Q: How can an antibody grip a largely helical surface where exposed aromatic rings lie among charged side chains? It has to cover the greasy patches without stranding a charge away from water. The target is a tetratricopeptide repeat protein from Streptomyces, and the binder is an antibody Fv.

Target: MPLAERALRIDEAAYGPDDPYVSFDLVALATVHADLGDYATAVPLIARALRIREAHYPPDHLYIGYALLFKAQALHALNDPSAGEPARRGADILHRQLGRTHPKTEDAFALADRLRG

Starting binder: VH: DVQLQESGPSLVKPSQTLSLTCSVTGDFSTHLFVSWIRKFPGNRLEYMGYVMSEGDAEYNPSLKSRISITRDTSKNQYYLDLNSVTTEDTATYYCANPRSPYWGQGTLVTVSA VL: DIVLTQSPATLSVTPGNSVSLSCRASQSVGNLLHWYQQKSHESPRLLIKYTSTLLSGIPSRFSGSGSGTDFTLSINSVETEDFGMYFCQQDYGAFPTFGGGTKLEIK

The two are predicted to dock like this:
């Protein structure tokens, strides 16, 4: 936990709070919170990382797809019914980038199907 | 603030698996974004693969199923396995964090009978 | 894969003169184009990110420009410490790729 928070502060100071490299620190911190079961803290961190990535990468970039899937998982852990939309969008990105038969694409669609219904 | 260090064999025989370790120390947490990059004789760089905090590894399509990148978050170590090597895999291998200047020093691996 | 073609392969220059290094992408990469320097016996060093953003500690004689498919690294008044390899790298596509490099050497 303290190392992830320090990494974020260091990169924010070096690159600015909206630099794409900061988005990787944000997701790393969100992962630590999620590993401890603190999904309520993880979701805002993932959301900020998504805003940064969407501002700098094309909308179908894998970095956006993976963050969307993580957001979906975190929202689902909070019993938040809005988890379905990021799961579907993330799965669609992986489909476009990795192909229909790629194991990660299949796993993403399985997640999206579970969260729709 | 961050140090990456490659370790592993300097000589590997053809058809064997090349296995390297990247050890990360300093101000980073578990789940670090780590990339493996190699430099061939003749100074061409190849991005081999990476692992992100929120996902499993992604691999260069040209390496297909020969490559595996894994991690042990309890040791802050990242591993590269490259199967079925040939002399064309002779290169200096680097691990890197996307945040510059965080590159390992590199380790030369020669593939020779 | 997005192919990055760097030219020239070798550029000989007398210290004090200015140079421009070219990187051309096989398709648009927006501004997601980065420049690395690698001196002999050293690891690559990021100089410029996102086409034109100079990293802290990099001398101001380095600059980057371009967009889409055509990118340029400029070095104003080359110094002896600048000789080495220069690589462009993109992370717009599904997988990152490097250019073939330009060797900057003393004339």

A: All structures and changes in binding here are predictions, and none comes from measurement. H: and L: mark the binder's heavy and light chains, each numbered sequentially, and residues without a prefix belong to the target. Each mutant is compared with the parent sequence, the best design up to that point.

Q: What does H:F33V+L:Y92P do? H:F33, in CDR-H1, rests against F24 and Y63. L:Y92, in CDR-L3, touches P58 and hydrogen-bonds to H61 through its backbone.

A: It is predicted to be severely damaging. No reliable bound arrangement emerges, so there are no new contacts to describe. Valine offers much less surface than phenylalanine, and proline constrains the backbone, so either could be responsible.

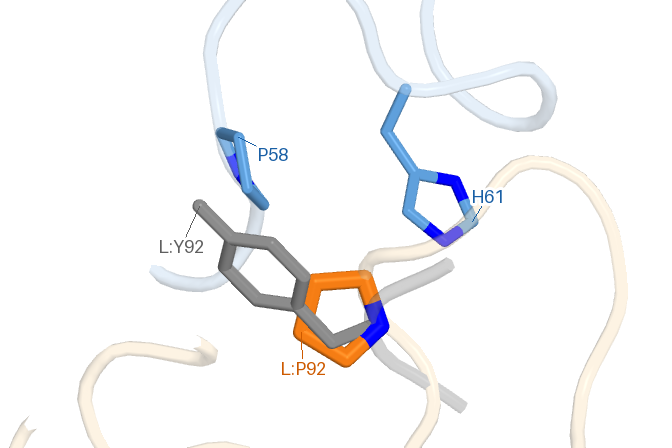
L:Y92P is shown near P58 and H61, with the old side chain gray, the new one orange and target residues blue. Here and below, any dashes link polar atoms that lie close in one sampled model; the discussion ignores those that don't recur across predictions.

Q: And H:S53R? This CDR-H2 serine sits against V27 and A28.

A: The mutant comes out behind in the prediction. Arginine only grazes A28, the binder shifts, and contacts from H:F28 to A7, H:H31 to T31 and H:M52 to Y63 disappear. A long, charged side chain probably cannot fit so close to the helix.

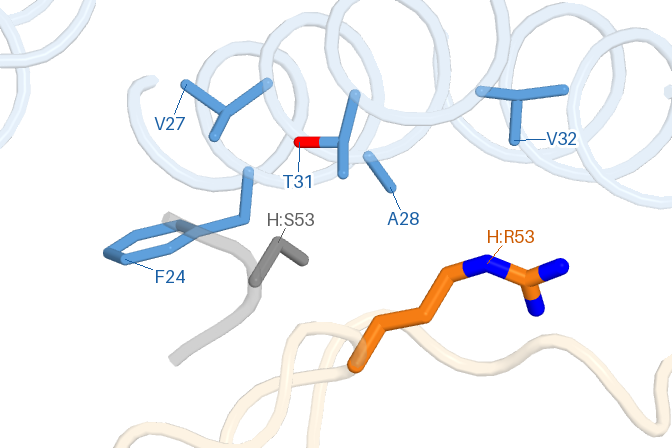
H:S53R is shown with F24, V27, A28, T31 and V32.

Q: What about H:G26N+H:E54D+H:S100D? H:G26 has no lasting contact, and H:S100 brushes Y15. H:E54, in CDR-H2, lies against V27, Y66 and F70 and forms a salt bridge with R53.

A: Together they are expected to hurt. H:D54 merely skims V27, T31 and F70, while H:N26 and H:D100 hold nothing steadily. The backbone bond from H:D56 to K104 also goes, though a few contacts form elsewhere. Aspartate may be too short to reach R53, but its share of the loss is unknown.

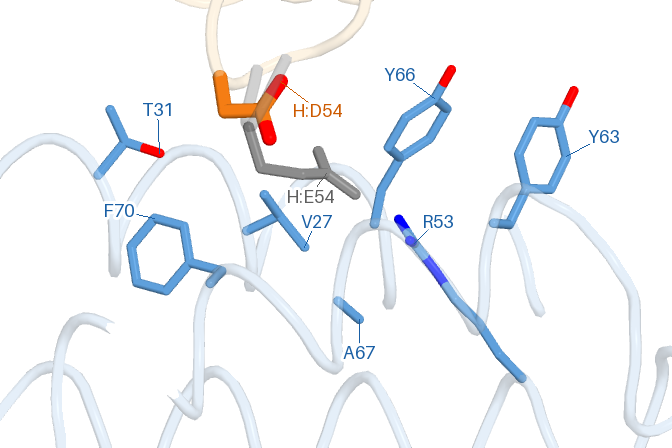
H:E54D is shown with V27, T31, R53, Y63, Y66, A67 and F70.

Q: How does H:Y50I+L:K49W fare? H:Y50, in CDR-H2, leans on Y63, and the framework residue L:K49 pairs with D19.

A: It ranks worse in the prediction. Isoleucine loses Y63, tryptophan hardly reaches D19, and heavy-chain contacts with F24, V27 and T31 slip. Giving up either the ring contact or the charge pair could explain this.

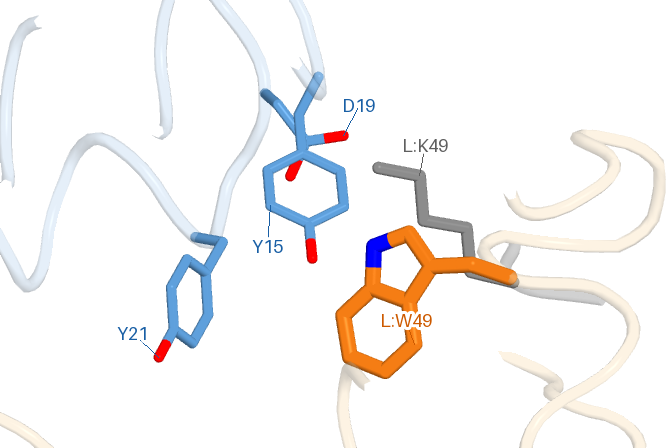
L:K49W is shown with Y15, D19 and Y21.

Q: What happens with L:L32N? This CDR-L1 leucine touches Y57.

A: The substitution is predicted to be advantageous and enters the parent sequence. Asparagine keeps the Y57 contact and hydrogen-bonds to the backbone of H56. L:Y50 also meets Y57, although H:M52 leaves F24. The likely benefit is an amide that satisfies an exposed backbone group, which leucine's side chain cannot do.

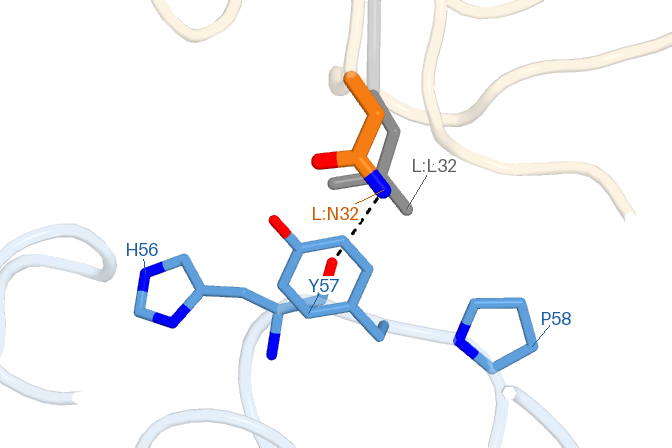
L:L32N is shown with H56, Y57 and P58.

Q: And H:H31Q? In the current parent sequence, this CDR-H1 histidine touches T31 and hydrogen-bonds to T31 and D35.

A: It is predicted to be tolerated, with essentially no change, and is not kept. Glutamine gives up those bonds and settles against A28. The bonds may be worth little more than bonds to water, or the new contact may compensate.

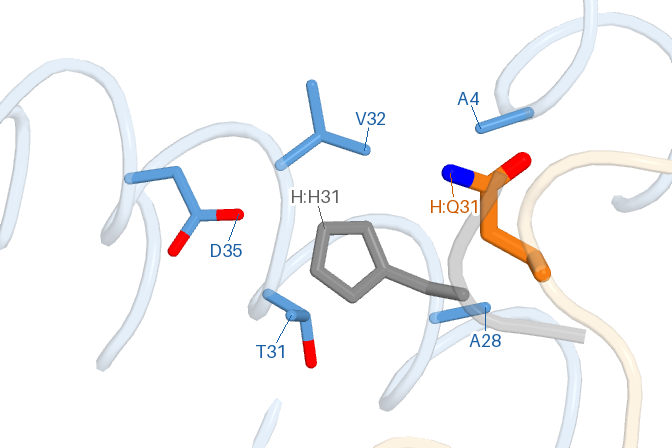
H:H31Q is shown with A4, A28, T31, V32 and D35.

Q: What of L:D91N? This CDR-L3 aspartate hydrogen-bonds to Y57 and, through its backbone, to H61.

A: The prediction makes it harmful. Asparagine retains H61 but trades Y57 for a hydrogen bond and close contact with Y63, and further contacts appear elsewhere. The contacts alone don't explain the decline, though the charge or the Y57 bond may matter.

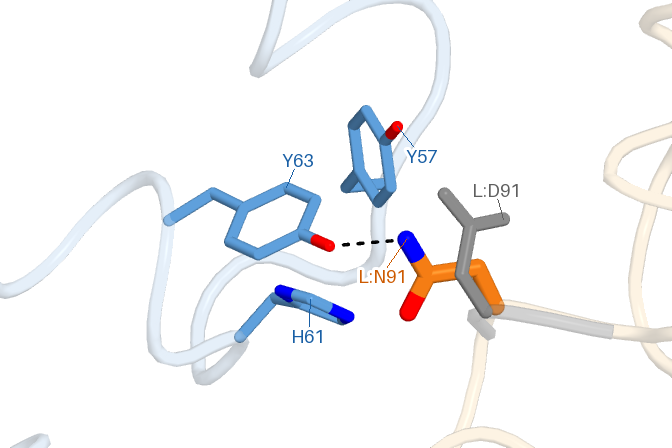
L:D91N is shown with Y57, H61 and Y63.

Q: What about L:L54Y, in CDR-L2, where leucine just brushes Y15?

A: It comes out about level in the prediction, so leucine stays. Tyrosine makes the same glancing contact, which suggests that this side chain is too peripheral for a ring to add anything.

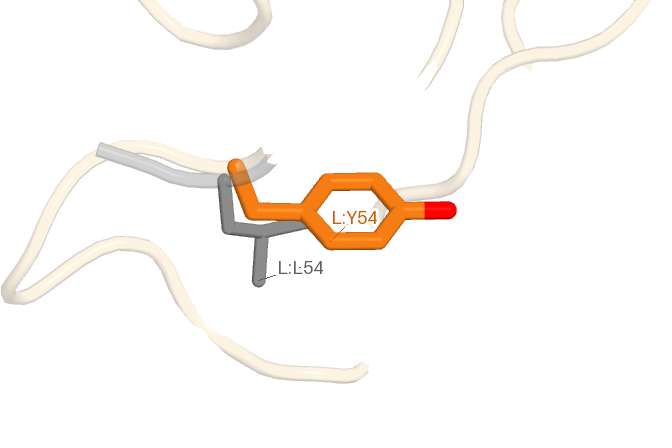
L:L54Y is shown, with no target residue close enough to be drawn.

Q: How about H:M52E? This CDR-H2 methionine lies against Y63.

A: That is expected to hurt badly. Glutamate loses Y63 and scarcely touches Y66, and nearby H:E54 comes away from F70. Flexible, nonpolar methionine suits an aromatic patch, whereas a carboxylate there probably sheds water without finding a compensating partner.

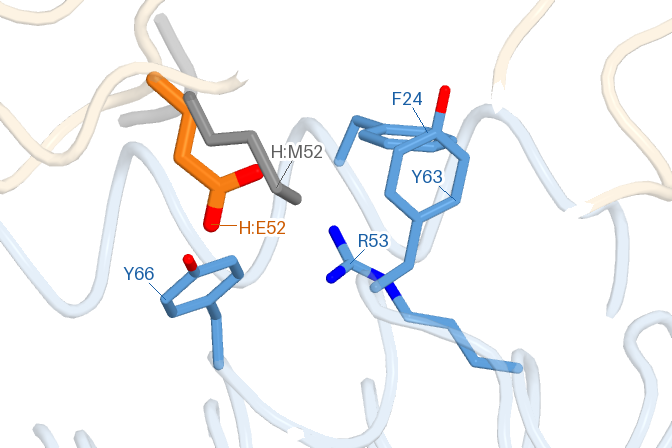
H:M52E is shown with F24, R53, Y63 and Y66.

Q: What does L:Y50R do? This CDR-L2 tyrosine contacts P20, Y21 and Y57, and also hydrogen-bonds to Y57.

A: Its predicted binding ranks worse. Arginine forms a salt bridge with D19 and touches P20 and H56, but abandons both tyrosines. The new charge pair apparently cannot replace the ring's fit, perhaps because L:K49 already engages D19.

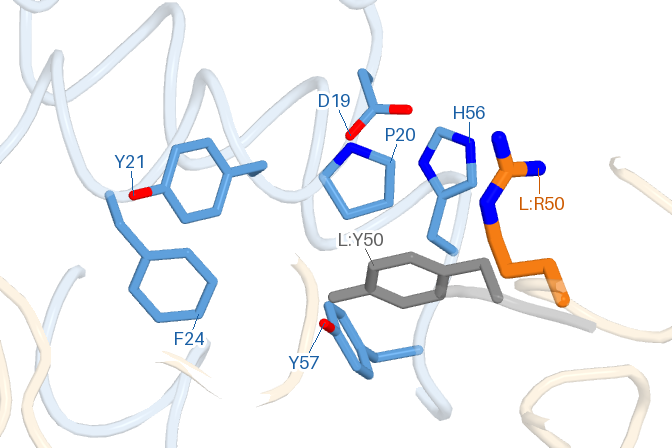
L:Y50R is shown with D19, P20, Y21, F24, H56 and Y57.

Q: And H:D27Y? This CDR-H1 aspartate sits against R6 in a salt bridge.

A: It is predicted to be harmless but no improvement, so the parent sequence stands. Tyrosine loses R6 and only grazes L3. The salt bridge seems to contribute little, as is common for pairs exposed to water.

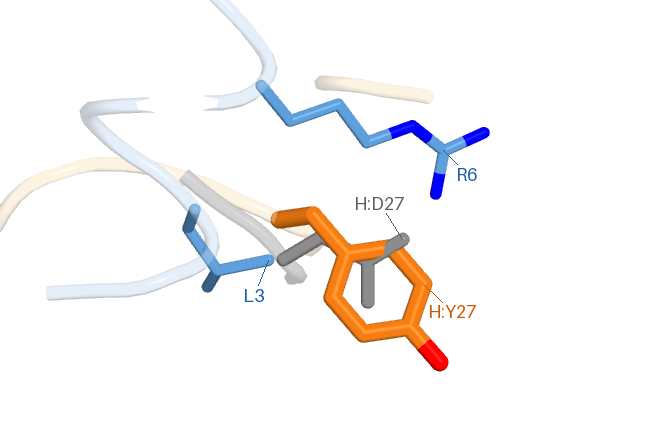
H:D27Y is shown with L3 and R6.

Q: What about H:S100T+L:K49L+L:Y92Q? H:S100, in CDR-H3, now skims Y21. L:K49 lies along Y15 and Y21 while pairing with D19, and L:Y92 contacts P58 and bonds to H61 through its backbone.

A: This mutant comes out far behind in the prediction. Threonine gains firmer contact with Y21, but leucine holds nothing steadily, and glutamine keeps P58 without the H61 bond. Despite some gains elsewhere, H:E54 loses R53 and Y66, and L:Y50 no longer rests on Y57. The light-chain substitutions are plausible causes, though neither is isolated.

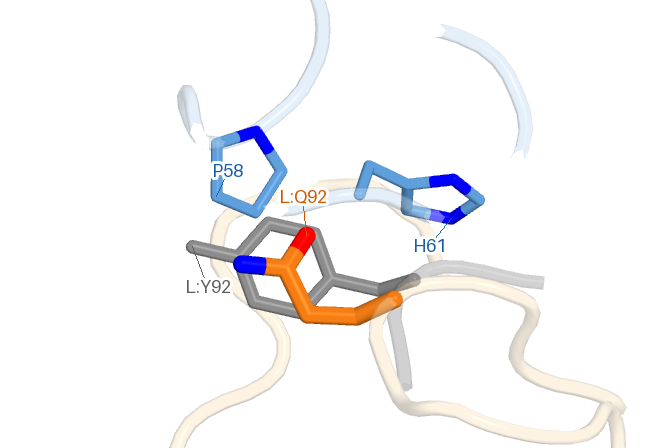
L:Y92Q is shown with P58 and H61.

Q: How does H:E58N+H:P98I+H:R99K fare? H:E58, in CDR-H2, hydrogen-bonds to Y66, touches it and L98, and pairs with K104. In CDR-H3, H:P98 has no stable contact, while H:R99 rests on Y21 and F24.

A: The combination is predicted to be helpful, and all three substitutions join the parent sequence. Lysine keeps both rings and forms salt bridges with D11 and D25, while isoleucine reaches F24. Asparagine retains Y66, and H:D56 takes over the pairing with K104. H:M52 moves from Y63 to Y66, and H:E54 loses R53 and Y66. Covering F24 while answering the nearby acids is a plausible source of the gain, but the credit belongs to the set.

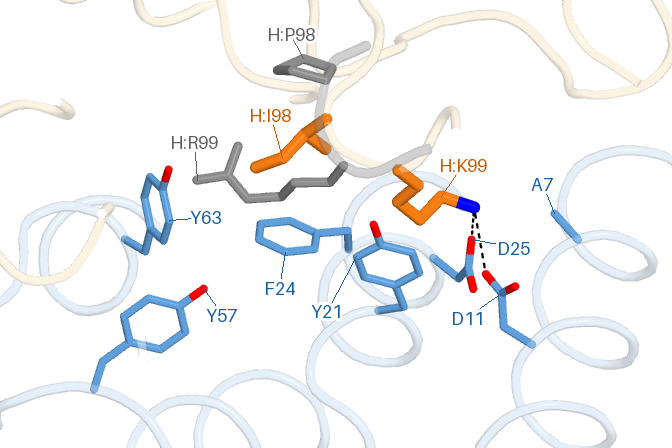
H:R99K and H:P98I are shown with A7, D11, Y21, F24, D25, Y57 and Y63.

Q: What happens with H:A57E+L:Y92W? H:A57, in CDR-H2, is only just within reach of K104, and L:Y92 touches P58.

A: The pair comes out ahead in the prediction and is carried forward. Glutamate forms a salt bridge with K104, and tryptophan spans both Y57 and P58. The added charge pair, the broader ring or both may account for the improvement.

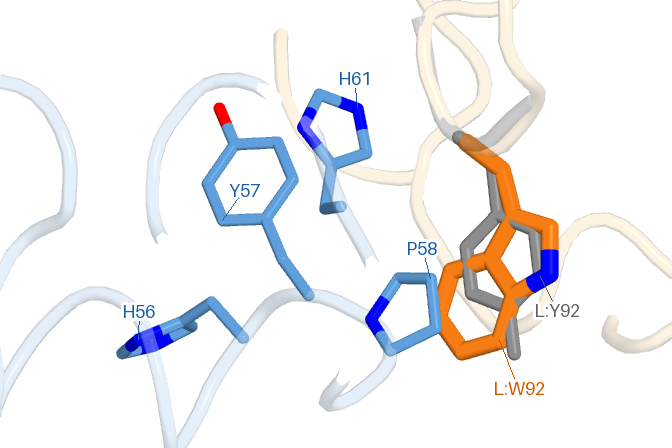
L:Y92W is shown with H56, Y57, P58 and H61.

Q: And H:D56Y+L:K49L? H:D56, in CDR-H2, touches Y66 and pairs with K104. L:K49 still contacts Y15, Y21 and D19.

A: This is predicted to be damaging and is not kept. Tyrosine lies against Y66 and L69 and hydrogen-bonds to Q73, while leucine retains only Y21. Other contacts form, but both original salt bridges vanish, as does that between H:D27 and R6. The added surface probably fails to repay the lost charge pairing.

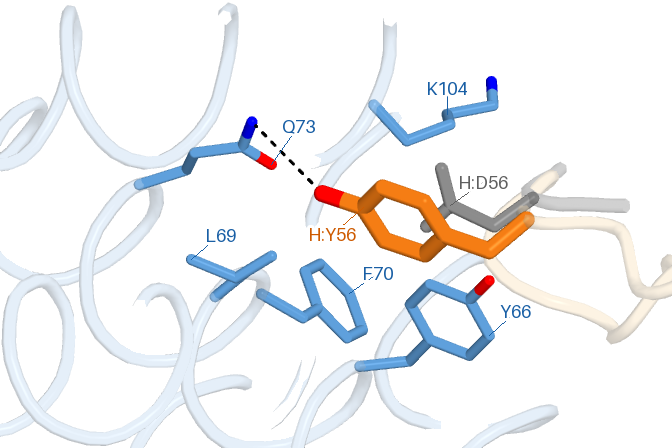
H:D56Y is shown with Y66, L69, F70, Q73 and K104.

Q: Which design is best overall?

A: The one carrying H:A57E+H:E58N+H:P98I+H:R99K+L:L32N+L:Y92W. Its predicted binding ranks far better than that of the starting binder, and its interface is modelled with confidence.

Final binder: VH: DVQLQESGPSLVKPSQTLSLTCSVTGDFSTHLFVSWIRKFPGNRLEYMGYVMSEGDENYNPSLKSRISITRDTSKNQYYLDLNSVTTEDTATYYCANIKSPYWGQGTLVTVSA VL: DIVLTQSPATLSVTPGNSVSLSCRASQSVGNNLHWYQQKSHESPRLLIKYTSTLLSGIPSRFSGSGSGTDFTLSINSVETEDFGMYFCQQDWGAFPTFGGGTKLEIK

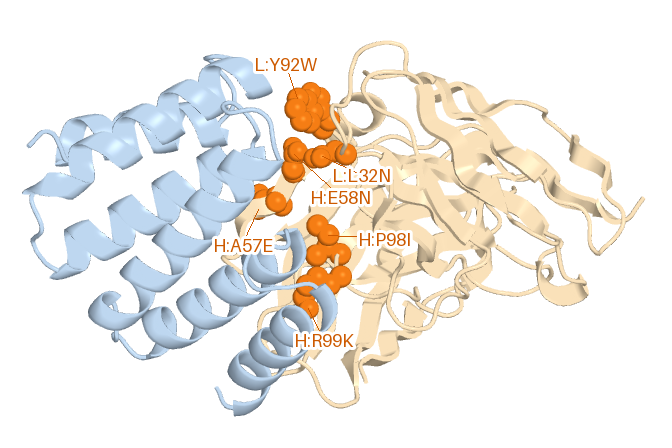
The whole final complex is shown with the target pale blue, the binder pale orange and side chains that differ from the start as orange spheres.

Q: What does this target want from a binder?

A: The predictions favor nonpolar or aromatic cover for F24, Y63 and Y66, supplied by H:F33, H:Y50, H:M52 and H:I98, with a small residue at H:S53. Around P20, Y57 and P58, they favor rings at L:Y50 and L:W92, an amide at L:N32 for the H56 backbone, and aspartate at L:D91.

The best design also matches charges: H:K99 meets D11 and D25, L:K49 meets D19, and H:D56 and H:E57 meet K104. Support for these pairs, and for H:F33, H:Y50, H:I98 and L:W92, comes from combined substitutions, so their individual worth is uncertain. H:D27, H:H31 and L:L54 each tolerate the one alternative tried.

The predictions argue against a carboxylate in place of H:M52, arginine at H:S53 or L:Y50, and trading L:D91 for its neutral amide. Replacing L:K49 also looks risky, since every mutant lacking it ranks worse, though always alongside other substitutions.